The starting design was a 67-residue minibinder made of two helices joined by an aspartate-rich stretch, modelled against a VapC toxin family PIN domain ribonuclease from an unclassified Bacteroidota bacterium.

Target sequence: MTYGFDTGFFYRLLDNPDAEAHVREIWAEVLHGTATGVLSFLVCFELYRHGLRGSLPREQTETLVADLPKACRVTPVSSLARCERTARLAHGNGLSMADAFILEAALDHRAERIYTTDADMQRYEGDDLEIVLL

Starting binder sequence: MSRVEFFRKLQMSMEQLIKLFRELIEKRKSDDDDDDDDDDLYDDLKELEKMEEEFKKIYDELVKESQ

Co-folded model of the target and the binder:
Amino acid sequence: MTYGFDTGFFYRLLDNPDAEAHVREIWAEVLHGTATGVLSFLVCFELYRHGLRGSLPREQTETLVADLPKACRVTPVSSLARCERTARLAHGNGLSMADAFILEAALDHRAERIYTTDADMQRYEGDDLEIVLL
Amino acid sequence: MSRVEFFRKLQMSMEQLIKLFRELIEKRKSDDDDDDDDDDLYDDLKELEKMEEEFKKIYDELVKESQ
């Protein structure tokens, strides 16, 4: 199983882990290697910024972000074709650029699901990928 | 990997992404007849450039903290 994650998934994981047992269980699948996690590099950037600005605990957030490339596939957009697909996903589905990059990264790796806290991600209606709202 | 090294790689990825978006905009201009849809790409590029500026500040802070 291959899962995409948005920034909001990790925000819940870091902000209130005891109240979010299902979030912690999903992440454990990735840590145990039962599932493969896929991220846009923008998720790493946004999480780190939240830690420095104080909306997330800084040390815990920085530790998680440093471990993401080890635990997940963190893929930068490195071609004009992927950049163009991201823009088309944004405009075709009414998504923010951050959501479109997350969606494109998941599609590029043939993920089966994206776990998200943002209902706007459900605007994507393709059959190739399930949007799971947490 | 150190925090400084990790965030240097993220900064390089952001710089590459901004370069690709500029290339995409230039490609559409050369093919374009009067396309208002390009305003969305310019807005996206502006947001990415703002993120890049903030990331450069963060990187400089991390370098200072590690010295």

The binder's first helix laid Phe6, Phe7, Leu10, Met14, Leu17, Leu20, Phe21 and Leu24 along a largely hydrophobic target surface running from Val65 and Tyr48, past Phe41, to Leu80 and Met97. Its second helix covered target Phe45, Tyr48 and Leu52 and formed salt bridges with target arginines. Every structure and binding outcome described here was computed, and none was measured. Each candidate carried several swaps and was compared with the incumbent, the best design up to that point. Swapped residues always belong to the binder, and the partners they touch to the target.

The first candidate was Gln16→Glu/Glu54→His. Gln16 had rested on target Ser78, and Glu54 had formed salt bridges with Arg49 and Arg53. Predicted affinity was lower than that of the starting design. Glu16 found no steady partner, and His54 only grazed Arg49. A mostly neutral histidine cannot replace a carboxylate between two arginines, which probably contributed to the loss.

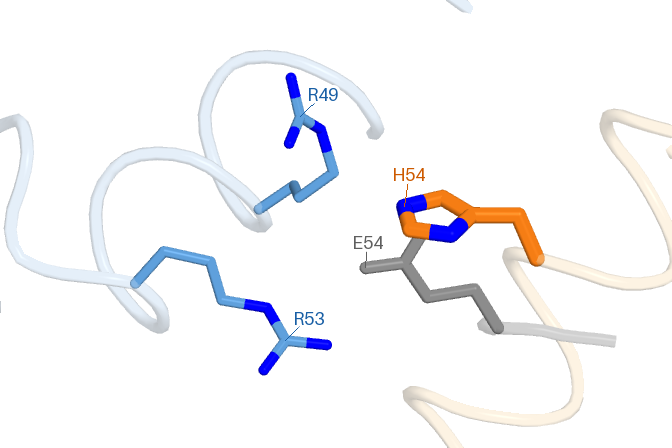
Glu54→His beside target Arg49 and Arg53, with the old side chain in gray, the new one in orange and target residues in blue. In every panel, a dashed line is a polar contact in that particular model; the description keeps to bonds found in a majority of the models.

In Phe6→Trp/Asp44→Tyr/Met51→Lys, Phe6 had packed against target Cys44, Val65 and Pro69, Asp44 had lain on Met97, and Met51 had brushed Phe45. The predicted effect on binding was an improvement, and this candidate became the incumbent. Trp6 kept its predecessor's partners and added a hydrogen bond to the Val65 backbone. Tyr44 spread over Met97, Ala98 and Phe101, while Lys51 paired with Glu46, albeit close to the like-charged Arg49. Replacing a charge with a ring on a nonpolar patch plausibly helped, but the three contributions could not be separated.

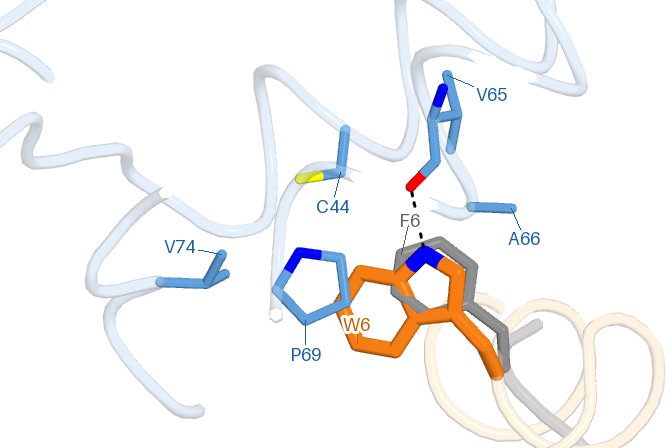
Phe6→Trp with target Cys44, Val65, Ala66, Pro69 and Val74.

Gln16→Leu/Leu20→Gln/Leu41→Gln changed residues that had touched target Val77 (Gln16), Ser79, Leu80 and Cys83 (Leu20), and Met97 (Leu41). The modelled interaction lost strength against the incumbent. The pose shifted, and all three new side chains made only glancing contact. Putting polar amides in place of two packed leucines was the likely cost.

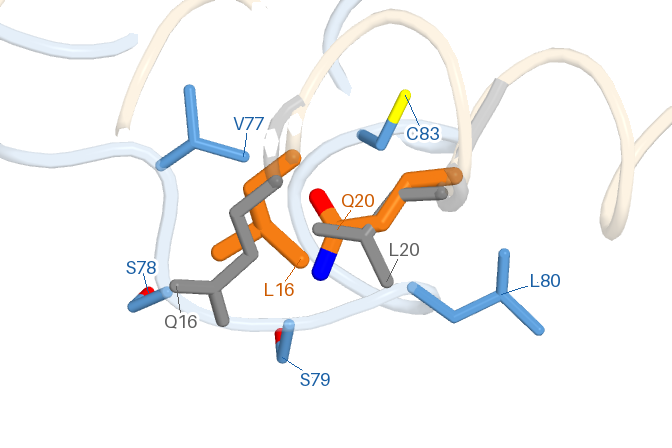
Leu20→Gln and Gln16→Leu with target Val77, Ser78, Ser79, Leu80 and Cys83.

Phe21→Met/Asp37→His replaced a ring that lay on target Cys83, Met97 and Phe101 and an aspartate hydrogen-bonded to His91. Predicted affinity was higher, and both swaps were carried forward. Met21 retained Met97 and Phe101, and His37 only skimmed His91, so the local contacts did not explain the gain. Binder Met14 and Leu17 did regain target Phe41 and Val77, respectively, suggesting that the first helix may have settled better.

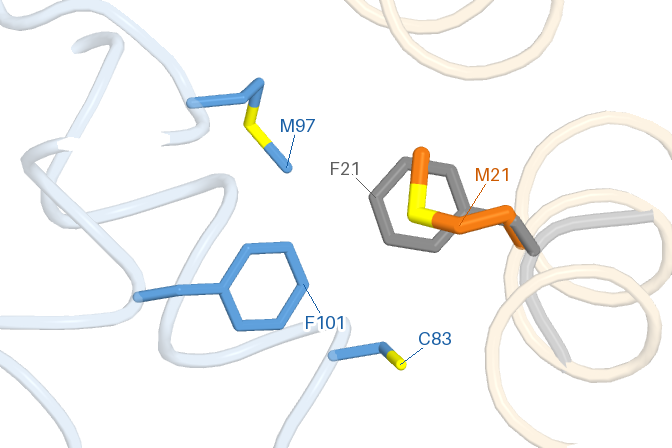
Phe21→Met with target Cys83, Met97 and Phe101.

Next came Leu10→Lys/Lys51→Gln/Ile58→Pro. Leu10 had packed against target Phe41, Cys44 and Phe45, Lys51 had paired with Glu46, and Ile58 had touched Leu52. The computed effect on binding was a large reduction. No reliable pose emerged, so new contacts could not be assigned. A charge in a hydrophobic site and a proline within a helix could each have been disruptive.

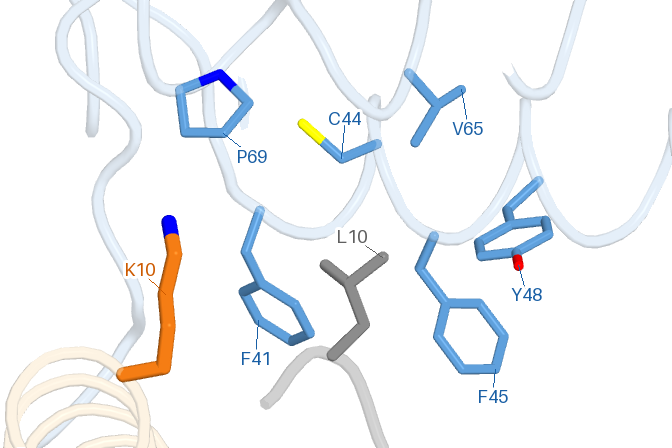
Leu10→Lys, laid onto the incumbent's pose, with target Phe41, Cys44, Phe45, Tyr48, Val65 and Pro69.

In Gln16→Leu/Leu24→Asn/Ile58→Val, the original residues had contacted target Ser78 (Gln16), Leu80, Cys83 and Glu84 (Leu24), and Leu52 (Ile58). The interaction was predicted to be far weaker than the incumbent's, and again the binder could not be placed with confidence. Asparagine is short, polar and a poor helix former, and valine has less reach than isoleucine, so packing may have suffered on both helices.

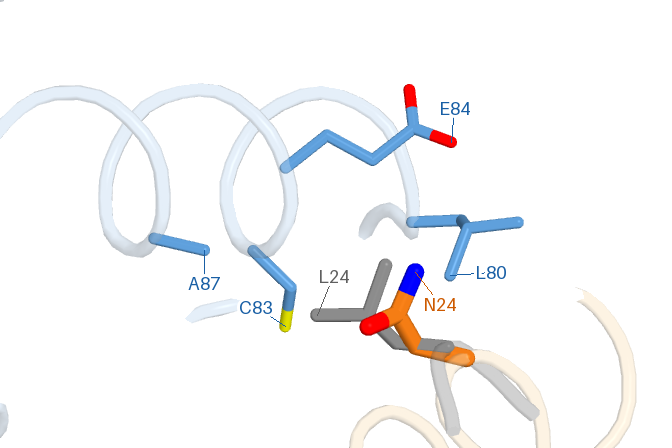
Leu24→Asn, laid onto the incumbent's pose, with target Leu80, Cys83, Glu84 and Ala87.

Leu10→Tyr/Leu20→Glu/Tyr44→Phe altered three packing sites: Leu10 on target Phe41, Cys44 and Phe45, Leu20 on the stretch from Val77 to Leu80 plus Cys83, and Tyr44 on Met97, Ala98 and Phe101. Predicted affinity was much lower. The binder moved, with Tyr10 leaving Cys44 and Phe45 for Val74 and Pro76, Glu20 hardly making contact, and Phe44 sliding toward Cys83, Thr86 and Ala87. Extra bulk at position 10 and a charge at position 20 probably fitted their hydrophobic sites poorly.

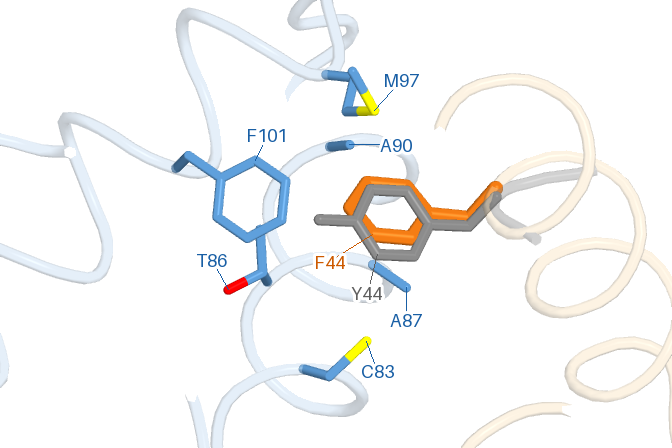
Tyr44→Phe, with the old binder laid onto the new pose, among target Cys83, Thr86, Ala87, Ala90, Met97 and Phe101.

Trp6→Phe/Phe7→Met/Gln16→Asn involved the tryptophan on target Cys44, Val65, Pro69 and Val74, the phenylalanine on Tyr48 and the glutamine on Ser78. The predicted effect on binding was neutral, and the incumbent stayed. Phe6 lost Val74 and the hydrogen bond to Val65, Met7 still packed against Tyr48, and Asn16 hydrogen-bonded to the Val77 backbone. Either ring seemed workable at position 6, although gains and losses may have cancelled.

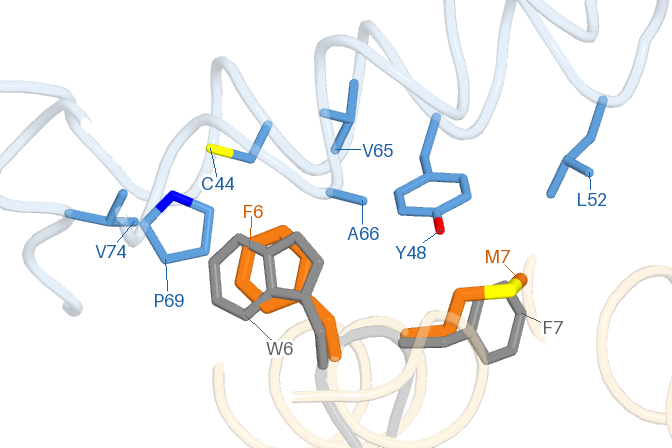
Trp6→Phe and Phe7→Met with target Cys44, Tyr48, Leu52, Val65, Ala66, Pro69 and Val74.

In Phe7→Met/Tyr44→Phe/Leu62→Val, Phe7 had touched target Tyr48, Tyr44 had covered Met97, Ala98 and Phe101, and Leu62 had leaned on Arg58. The modelled interaction kept about the incumbent's strength, and the swaps were not adopted. Met7 and Phe44 preserved the same partners, while Val62 had no steady contact. The Tyr44 hydroxyl thus appeared dispensable, pointing to the two leucine swaps as the trouble in the earlier Phe44 candidate.

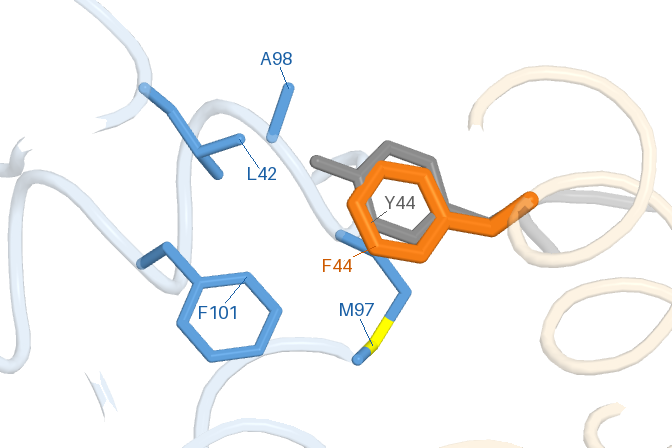
Tyr44→Phe with target Leu42, Met97, Ala98 and Phe101.

Ser13→Arg/Glu23→Gln/Glu54→Asp changed a serine on target Phe41, a glutamate just reaching Leu80, and the glutamate paired with Arg49 and Arg53. Predicted affinity was similar, leaving the incumbent in place. Arg13 added Pro76, Gln23 remained peripheral, and Asp54 held both salt bridges. Set beside the histidine candidate, this suggested that charge mattered more than length at position 54.

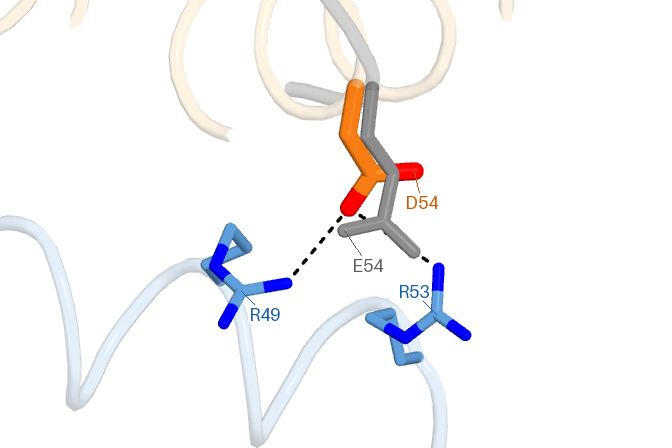
Glu54→Asp with target Arg49 and Arg53.

In Leu17→Val/Asp40→Ile, Leu17 had sat among target Phe41, Leu42, Val77 and Phe101, whereas Asp40 had only grazed Met97. The predicted effect on binding was a large reduction. Val17 lost Leu42, and Ile40 packed against His91. These small contact changes did not fully explain the drop, though a shorter, β-branched residue may have underfilled the central site at position 17.

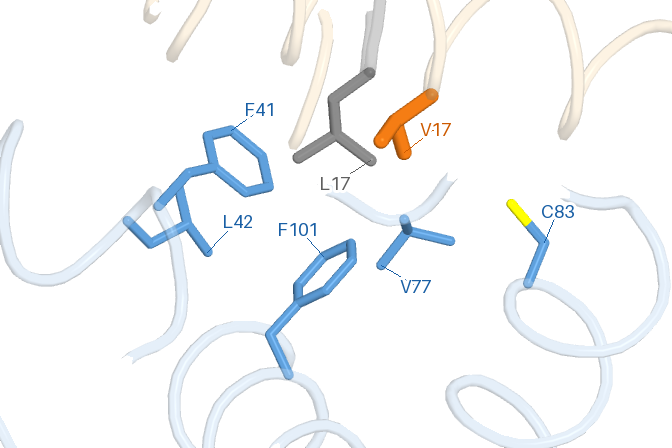
Leu17→Val with target Phe41, Leu42, Val77, Cys83 and Phe101.

Arg3→Gln/Ser13→Asp/Ile58→Leu replaced an arginine that hydrogen-bonded to target Thr63 and touched Ala66, the serine on Phe41, and the isoleucine on Leu52. The modelled interaction gained strength, making this the new incumbent. Gln3 hydrogen-bonded to Tyr48, Asp13 touched Pro76 as well as Phe41, and Leu58 reached both Leu52 and Arg53. The broader contacts and leucine's preference for helices may have helped, but no swap was tested alone.

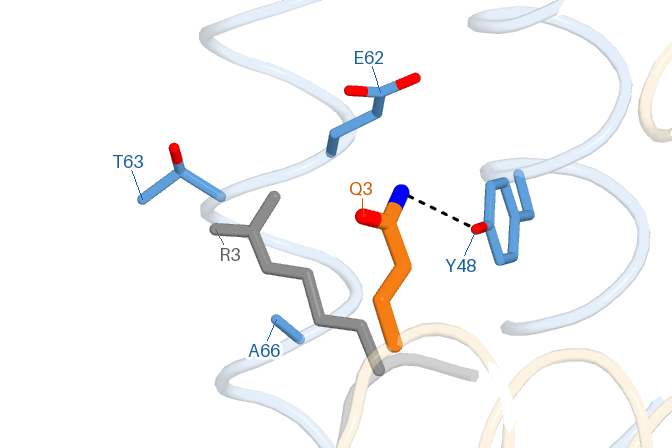
Arg3→Gln with target Tyr48, Glu62, Thr63 and Ala66.

In Phe7→Val/Leu10→Phe/Asp13→Ile, Phe7 had contacted target Tyr48, Leu10 had fitted among Phe41, Cys44, Phe45 and Tyr48, and Asp13 had touched Phe41 and Pro76. Predicted affinity was lower than the incumbent's. Val7 kept Tyr48, Ile13 lost Pro76, and Phe10 exchanged Cys44 for Val65. Binder Trp6 also lost Cys44, Val74 and its hydrogen bond, as though the larger ring at position 10 had crowded it.

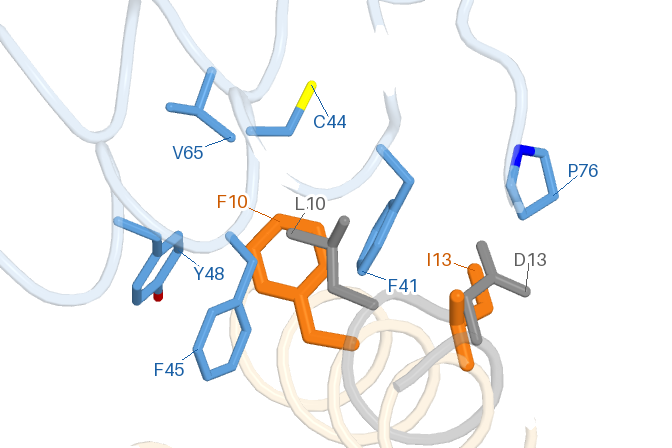
Leu10→Phe and Asp13→Ile with target Phe41, Cys44, Phe45, Tyr48, Val65 and Pro76.

Leu20→Gly/Leu58→Gln removed one leucine from target Val77, Ser78, Ser79, Leu80 and Cys83 and another from Leu52 and Arg53. The computed effect on binding was a reduction. Gln58 kept both partners, but Gly20 scarcely reached Leu80 and Cys83. The missing side chain at position 20, together with glycine's tendency to loosen a helix, was the likelier cause.

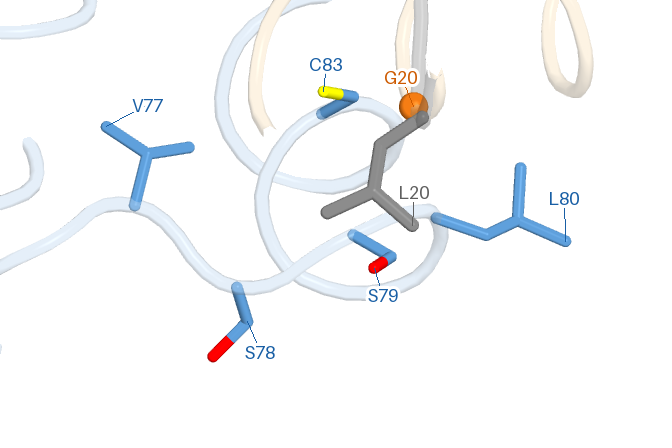
Leu20→Gly with target Val77, Ser78, Ser79, Leu80 and Cys83.

In Lys51→Glu/Leu62→Phe, Lys51 had paired with target Glu46 while lying near Arg49, and Leu62 had touched Leu52. The interaction was predicted to hold roughly the same strength, so the incumbent was retained. Glu51 formed a salt bridge with Arg49 instead, and Phe62 touched Leu52 and Glu62. With oppositely charged target residues side by side, position 51 apparently could use either sign.

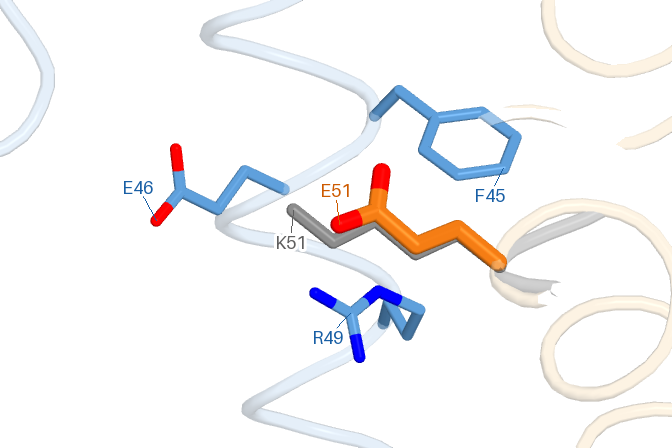
Lys51→Glu with target Phe45, Glu46 and Arg49.

Arg8→Lys/Lys9→Gln/Glu53→Ala changed three residues that had no steady contact with the target. Predicted affinity was similar, and the incumbent remained. The replacements also stayed clear of the target, consistent with exposed positions that tolerate helix-compatible side chains.

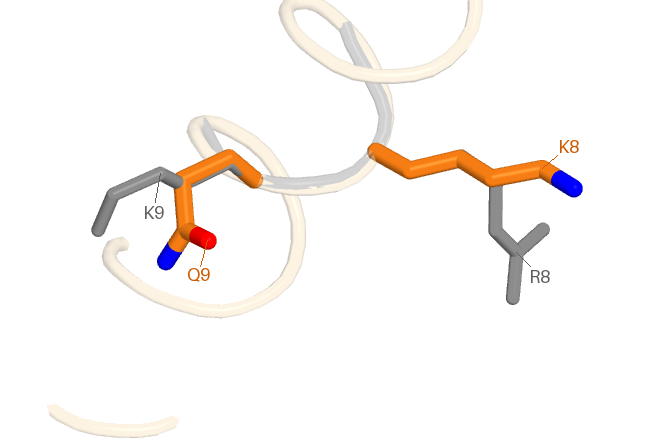
Arg8→Lys and Lys9→Gln, with no target residue close enough to be drawn.

In Leu10→Tyr/Met14→Ser, Leu10 had packed against target Phe41, Cys44, Phe45 and Tyr48, and Met14 against Phe41, Leu42 and Phe45. The predicted effect on binding was a large reduction. Tyr10 touched Cys44, Phe45 and Val65, and Ser14 kept only Phe45, so neither covered Phe41. Binder Trp6 lost Cys44 and Val65, including the hydrogen bond. Crowding at position 10 and a gap at position 14 probably combined to upset the hydrophobic core.

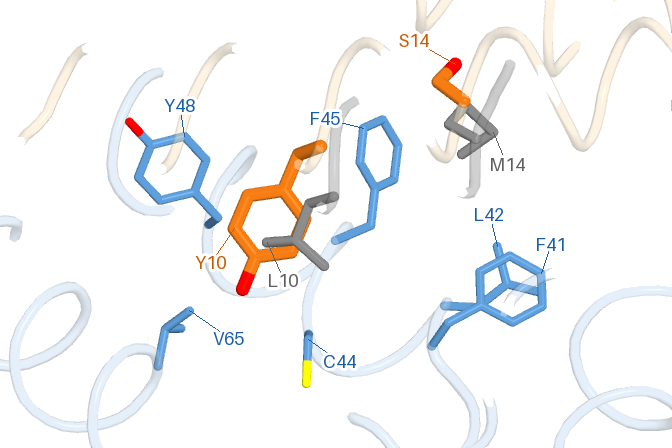
Leu10→Tyr and Met14→Ser with target Phe41, Leu42, Cys44, Phe45, Tyr48 and Val65.

The best design overall carried Arg3→Gln/Phe6→Trp/Ser13→Asp/Phe21→Met/Asp37→His/Asp44→Tyr/Met51→Lys/Ile58→Leu. It was predicted to bind far better than the starting design, with a confidently modelled interface in which binder His37 now hydrogen-bonded to target His91.

Final binder sequence: MSQVEWFRKLQMDMEQLIKLMRELIEKRKSDDDDDDHDDDLYDYLKELEKKEEEFKKLYDELVKESQ

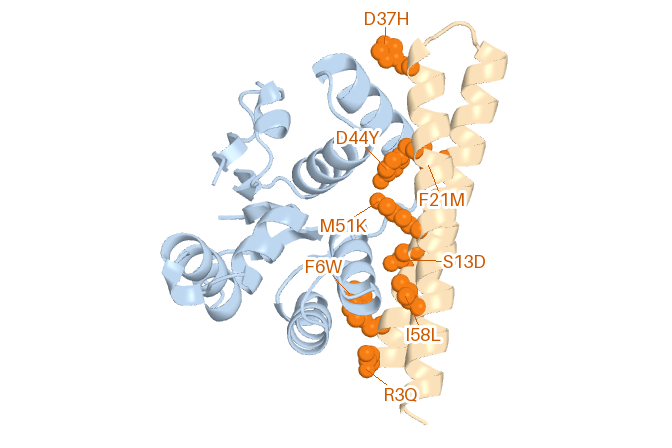
The final complex, with the target in pale blue, the binder in pale orange and side chains that differ from the start as orange spheres.

Although the swaps were always tested in groups, the predictions favor a continuous row of aliphatic side chains on the binder's first helix. Leu10, Met14 and Leu17 covered the target surface around Phe41, Leu42 and Phe45, and Leu20, Met21 and Leu24 extended the row to Leu80, Cys83 and Phe101. On the flanks, the predictions favor an aromatic ring at binder position 6 against target Val65 and Pro69, another at 44 against Met97 and Phe101, Phe or Met at 7 against Tyr48, and leucine at 58 against Leu52. They also favor an acid at binder position 54 for target Arg49 and Arg53, while 51 accepted either charge and 8, 9, 13, 23, 53 and 62 tolerated change. The features to avoid, each seen only in candidates with weaker predicted binding, were rings or a charge at position 10, shortened or polar side chains at 14, 17, 20 and 24, loss of the acid at 54, and proline or glycine within the helices.